# A nanobody against an actinomycete monooxygenase

A proline sat in a helix on our target, a monooxygenase from Actinomycetes, and several side chains of our nanobody binder gathered around its ring. Every structure and every effect on binding here came from prediction, and none from a laboratory test.

The target sequence: MTVTVLMDIPLRADTADVDAAFLHDLPATAGFPGNELTEVLSDESRPGTLTLLTRWASGAAYDEYVAWRRTPEGATRLPDIAAGPPSVRRFSSRLSFDET

The starting nanobody: QVQLVESGGGLVQAGGSLRLSCAASGSLDSKYVMGWYRQAPGKQRELVAAINTKGRAMYADSVKGRFTLSRDNAKNTVYLQMNSLKPEDTAVYYCNVTSRKQYWGQGTQVTVSS

The two are predicted to dock like this:
């Protein structure tokens, strides 16, 4: 069963290279086994927060990705841009209308 | 395990062009991202361009409109066409394959003289 994960990242007020940090990290997310979608979103009503949207083939695939990000090789540049810890919400698909 | 073979670097005058290639061989996962990072002396390694297996590419802002990344699925090879080169593009360029593990090429020097 697919899972969708929203990670809200509060940005530091004085962050000059937000896109560069994400661009550095995103290829590893998008290429990780089971990743189906990777997108960084701006919340138009909350300009101080970015949301990383990912979709995964299974919860197990997401769990493996998270474990990898905890290793030295998987470390991100999020500390360079984040004002505090990200908040994470994980969703299972309930209803969808999609093409094959 | 994955092996990466890079080619195409060298010395070029500002405004010139180079084409880098990187061929991947070995045990590739079905899902991976290939691309190029670069590192100039004294600077952090930065993404230049990356492309997924469906042919969708992303680029650093500093190279958009000048560099084009493409792939040949049959050969597991990516090509970085670098046009309108500037001295600030001078760096060692590393091919990367990213999946459960990351694999890096040996690096190829690109030098852009003014």
């Amino acid at each position: 069963m697919t899972v969708t994960v929203l990670m809200d990242i509060p940005l530091r007020a004085d962050t000059a290279d937000v896109d560069a940090a994400f661009l550095h990290d995103l290829p590893a997310t998008a290429g990780f086994p089971g990743n189906e979608l990777t997108e960084v979103l701006s919340d138009e009503s909350r300009p101080g927060t970015l949301t990383l949207l990912t979709r995964w083939a299974s919860g197990a695939a997401y769990d493996e990705y998270v474990a990898w990000r905890r290793t030295p090789e998987g470390a991100t540049r999020l500390p360079d841009i984040a004002a505090g810890p990200p908040s994470v919400r994980r969703f299972s698909s309930r209803l969808s209308f999609d093409e094959t | 395990q994955v092996q990466l073979v890079e080619s195409g670097g060298g010395l070029v005058q500002a405004g010139g062009s180079l084409r880098l290639s990187c061929a991947a061989s070995g045990s590739l996962d079905s899902k991976y991202v290939m691309g190029w990072y670069r590192q100039a002396p004294g600077k952090q390694r930065e993404l230049v361009a990356a492309i997924n297996t469906k042919g969708r590419a992303m680029y650093a802002d500093s190279v958009k409109g000048r560099f084009t990344l493409s792939r040949d699925n049959a050969k597991n090879t990516v090509y970085l066409q670098m046009n309108s080169l500037k001295p600030e593009d001078t760096a060692v360029y590393y091919c990367n394959v990213t999946s459960r593990k990351q694999y890096w090429g040996q690096g190829t020097q690109v030098t852009v003289s003014s």

Residues were numbered sequentially along each chain, without an antibody numbering scheme. That proline was the target's P27, touched by the binder's V33, L47, A50 and T98. A script chose the mutations, applying them each time to the running best, initially this starting design.

## 1. R100H

With R100H, the binder was likely far looser than the running best. Its R100, in CDR3, had packed against target P33, formed a salt bridge with E64 and hydrogen-bonded to W68 through its own backbone. Histidine is shorter and mostly neutral, so it probably could not sustain the bridge. The variant had no reliable pose to confirm this.

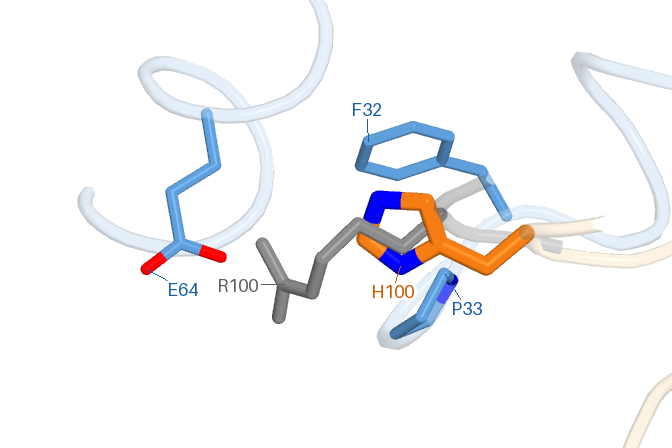
R100H beside target F32, P33 and E64, with the old side chain gray, the new one orange and target residues blue. Only one of the repeated predictions is pictured each time, with dashes for its possible hydrogen bonds; a bond that most other predictions lack is treated as absent in the text.

## 2. R100Y

Variant R100Y showed a large loss in predicted affinity. Its placement was also uncertain. Tyrosine offers more reach than histidine but no positive charge, which again suggested that target E64 needed a charged partner.

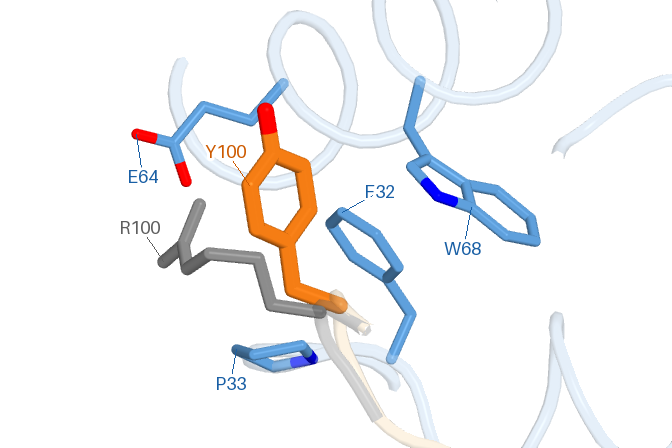
R100Y, laid onto the earlier design's pose, near target F32, P33, E64 and W68.

## 3. S99D

S99D sharply weakened predicted binding. The binder's S99, also in CDR3, had only grazed target G31, F32 and P33. That uncharged patch offers a carboxylate little compensation for shedding water, though without a trustworthy pose this remained a guess.

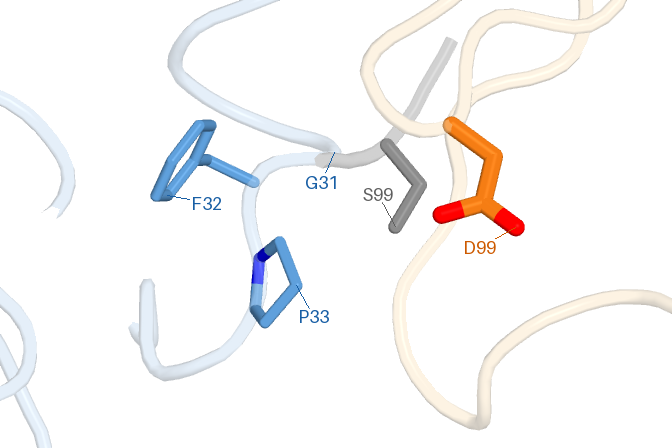
S99D next to target G31, F32 and P33.

## 4. V33L and S99F

When the binder took on V33L and S99F, the result was a large predicted loss of binding. Its V33, in CDR1, had nestled against target P27, A30 and G31. Both replacements added bulk and might have crowded that surface, but no dependable complex emerged to implicate either.

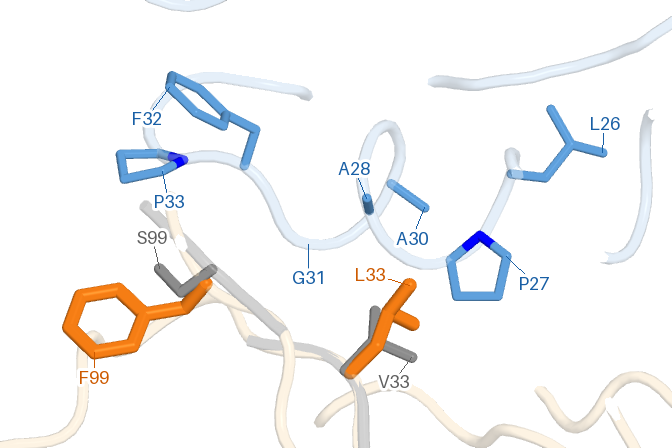
V33L and S99F, laid onto the earlier design's pose, with target L26, P27, A28 and A30 through P33.

## 5. Y59M and S99M

Y59M with S99M likely left the binder much looser than the running best. Its Y59, in CDR2, had just brushed target L23. Both methionines replaced marginal contacts, and the model could not settle on a pose, so the cause stayed unclear.

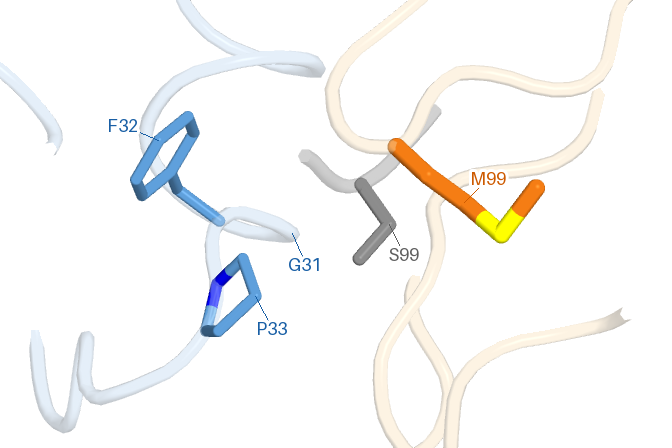
S99M beside target G31, F32 and P33.

## 6. Y32F and A50R

Variant Y32F with A50R came out far lower in computed affinity. The binder's Y32, in CDR1, had skimmed target G31, while A50, in CDR2, had rested on P27. A long, charged arginine seemed awkward against that ring, but the pose was unreliable and neither mutation was tested alone.

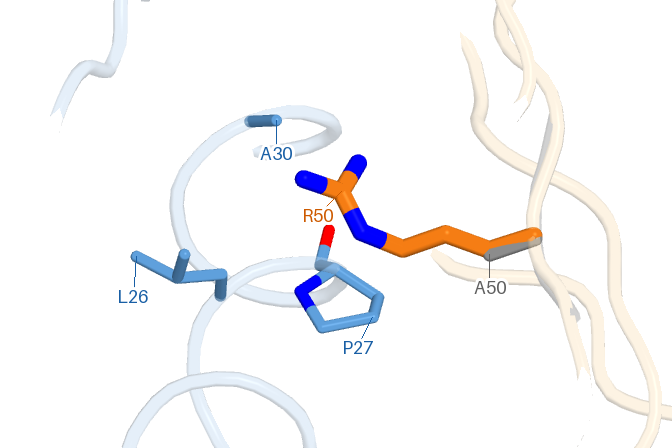
A50R, laid onto the earlier design's pose, near target L26, P27 and A30.

## 7. S99G and R100N

S99G and R100N together greatly weakened modelled binding. No convincing pose remained. Asparagine could not replace the binder's salt bridge to target E64, and glycine may also have made CDR3 floppier.

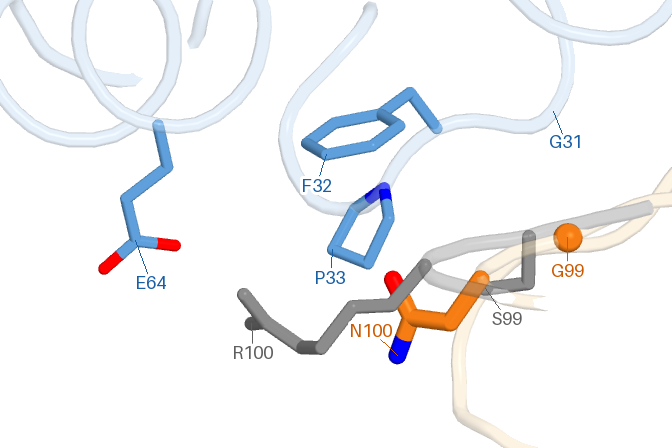
R100N and S99G with target G31, F32, P33 and E64.

## 8. K31R and Y59N

Giving the binder K31R and Y59N brought a steep predicted loss of binding. Its K31, in CDR1, had lain against target G31 and N35, hydrogen-bonding to the N35 backbone. Arginine kept the charge but changed the shape of the tip. With the pose in doubt, I could not separate that from the change at 59.

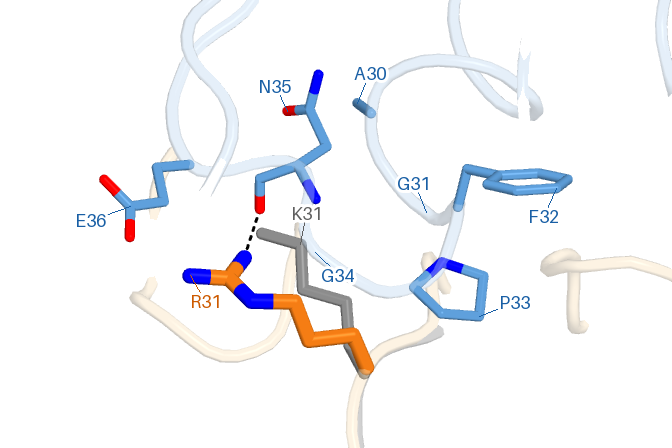
K31R alongside target residues A30 through E36.

## 9. Y32V and S99V

With Y32V and S99V, the binder was likely far looser than the running best. Both original side chains had made only glancing contact around target G31. The valines may have altered the binder's loops, but the complex was too uncertain to tell.

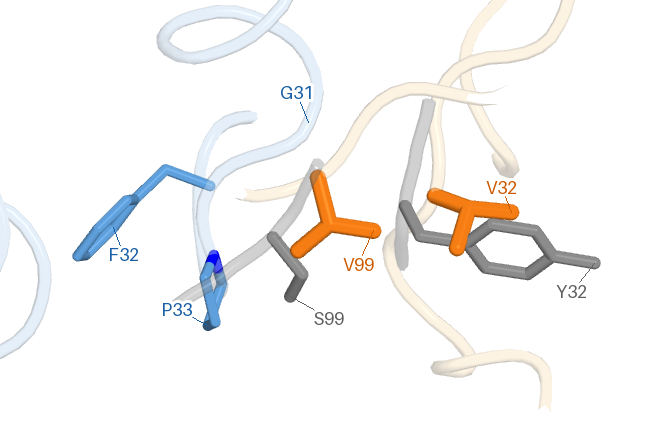
S99V and Y32V near target G31, F32 and P33.

## 10. S99Y

Variant S99Y showed a loss in predicted affinity, though a milder one than its predecessors. It too lacked a credible pose. An aromatic ring may have been too large where the binder's serine had skirted target G31, F32 and P33.

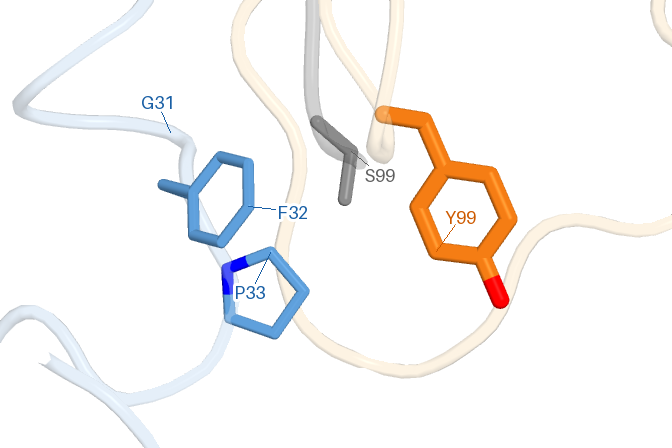
S99Y beside target G31, F32 and P33.

## 11. K31Y and K101R

K31Y with K101R weakened predicted binding. Tyrosine removed the amine at binder position 31, the likely donor to the target's N35 backbone. K101, in CDR3, had scarcely reached target E73. The lost amine was a plausible cause, but no firm pose supported it.

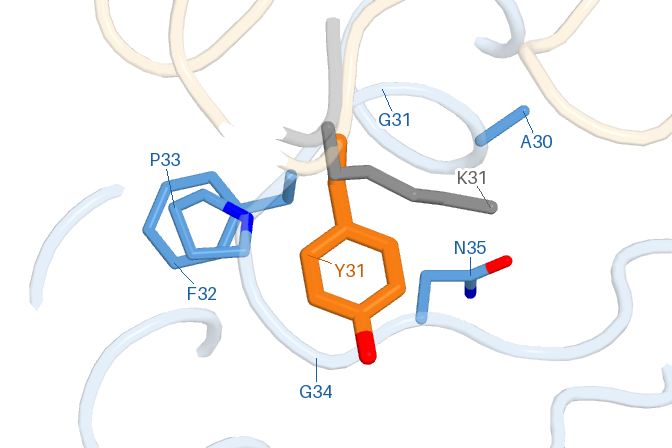
K31Y alongside target residues A30 through N35.

## 12. S99T and R100Y

Once the binder carried S99T and R100Y, the model predicted a large loss of binding. It could not place the binder with confidence. R100Y alone had already done comparable damage, presumably by leaving target E64 unpaired, so this said little about threonine. The starting design was still the running best.

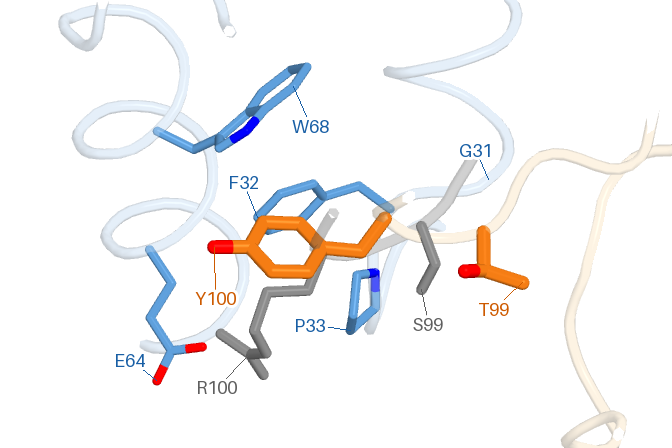
R100Y and S99T with target G31, F32, P33, E64 and W68.

## 13. M58I and Y59E

M58I with Y59E likely made the binder tighter than the running best. In CDR2, M58 had leaned on target L26, whereas I58 packed against L23 and P27. The binder's E59, like the tyrosine before it, only brushed L23. A branched hydrophobic side chain plausibly suited this helix face, although the credit belonged to the pair. Both were carried forward.

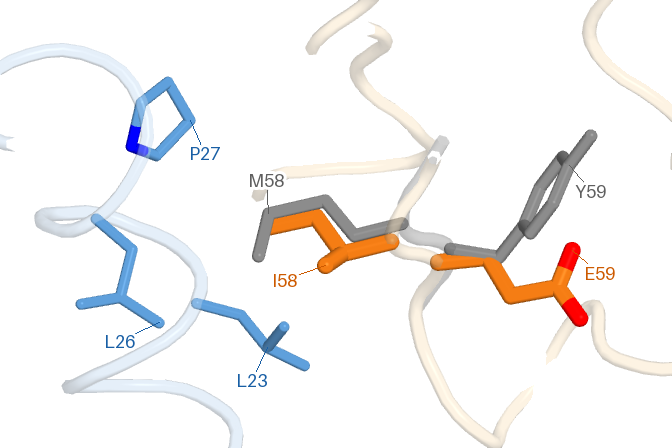
M58I and Y59E beside target L23, L26 and P27.

## 14. Y32N

Variant Y32N showed a gain in predicted affinity. The binder's asparagine grazed target G31 just as tyrosine had, so contacts did not explain the gain. Perhaps a smaller polar residue suited CDR1 itself. Y32N joined the running best.

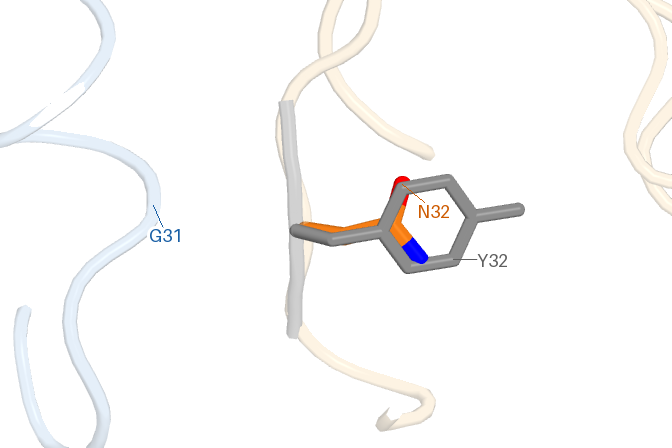
Y32N next to target G31.

## 15. A50S and E59F

A50S with E59F markedly weakened computed binding. The binder's S50 still sat on target P27, but F59 made no consistent contact. Elsewhere, binder V33 lost target A30, and I58 lost L23 and P27. Either a hydroxyl against the proline or the new aromatic ring may have disturbed the packing. Neither was kept.

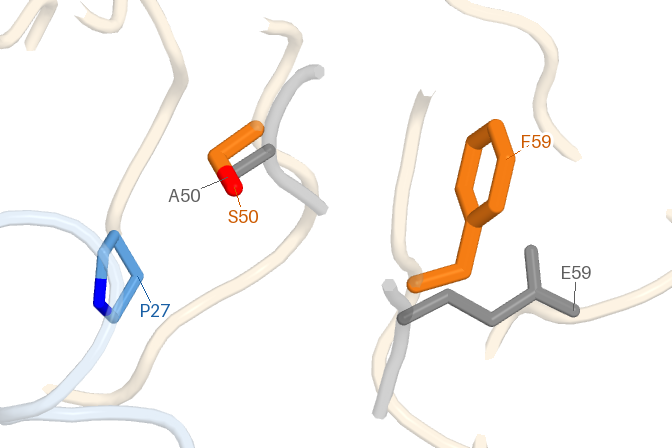
A50S and E59F with target P27.

## 16. T98S and S99T

When the binder took on T98S and S99T, the result was a large predicted improvement in binding. In CDR3, T98 had packed on target P27 and A28, while S98 kept only P27. T99 touched G31, F32 and P33 as lightly as serine had. Binder Q102 gained packing against target E73, and I58 lost P27. Moving a methyl group one position along may have reseated the loop, though neither mutation was isolated. Both were kept.

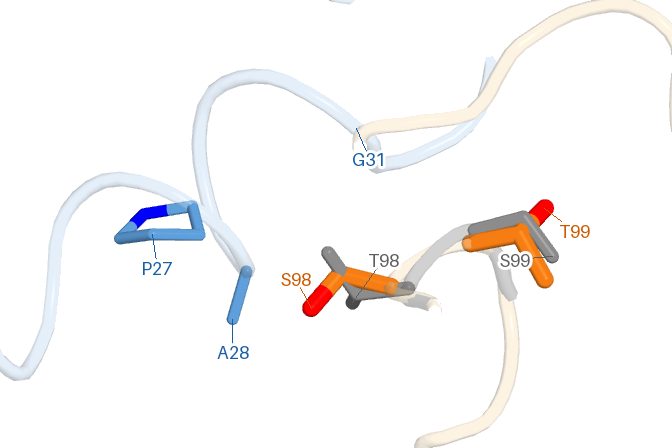
T98S and S99T near target P27, A28 and G31.

## What this target wants

The overall best carried Y32N, M58I, Y59E, T98S and S99T. It was predicted to bind far better than the start, with a confidently modelled interface.

Its sequence: QVQLVESGGGLVQAGGSLRLSCAASGSLDSKNVMGWYRQAPGKQRELVAAINTKGRAIEADSVKGRFTLSRDNAKNTVYLQMNSLKPEDTAVYYCNVSTRKQYWGQGTQVTVSS

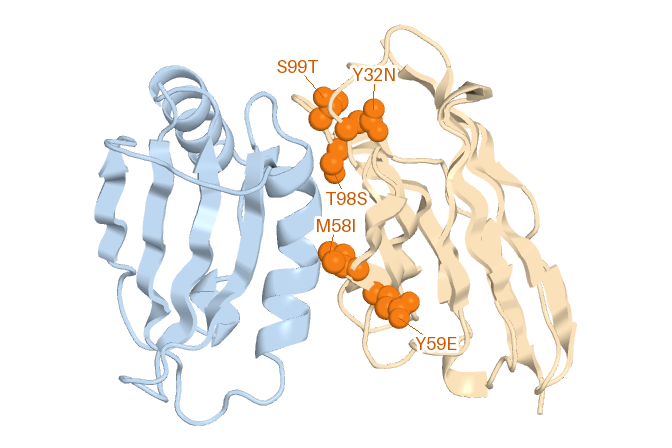
The whole final complex, with the target pale blue, the binder pale orange and side chains that differ from the start as orange spheres.

The predictions favored compact, mostly nonpolar side chains around the target's helix. Binder V33, L47, A50 and S98 surrounded P27, while I58 covered L23 and L26.

Around that core, they favored keeping the polar anchors. Binder R100 paired with target E64, and every replacement there lowered predicted affinity. K31 hydrogen-bonded to the target backbone at A30 and N35, and Q102 packed against W68 and E73. The framework contributed too, with Y37 at target H24, and Q44 and R45 at R77. Binder D61 remained near the like-charged target D19, a possible repulsion that went untested.

Lightly touching binder positions also mattered. The predictions favored asparagine at 32, glutamate at 59 together with I58, and threonine at 99 together with S98. They argued against removing the arginine at 100 or putting aspartate or tyrosine at 99. More tentatively, since these changes came in pairs, they discouraged replacing K31 or enlarging V33 and A50 beside the target's proline.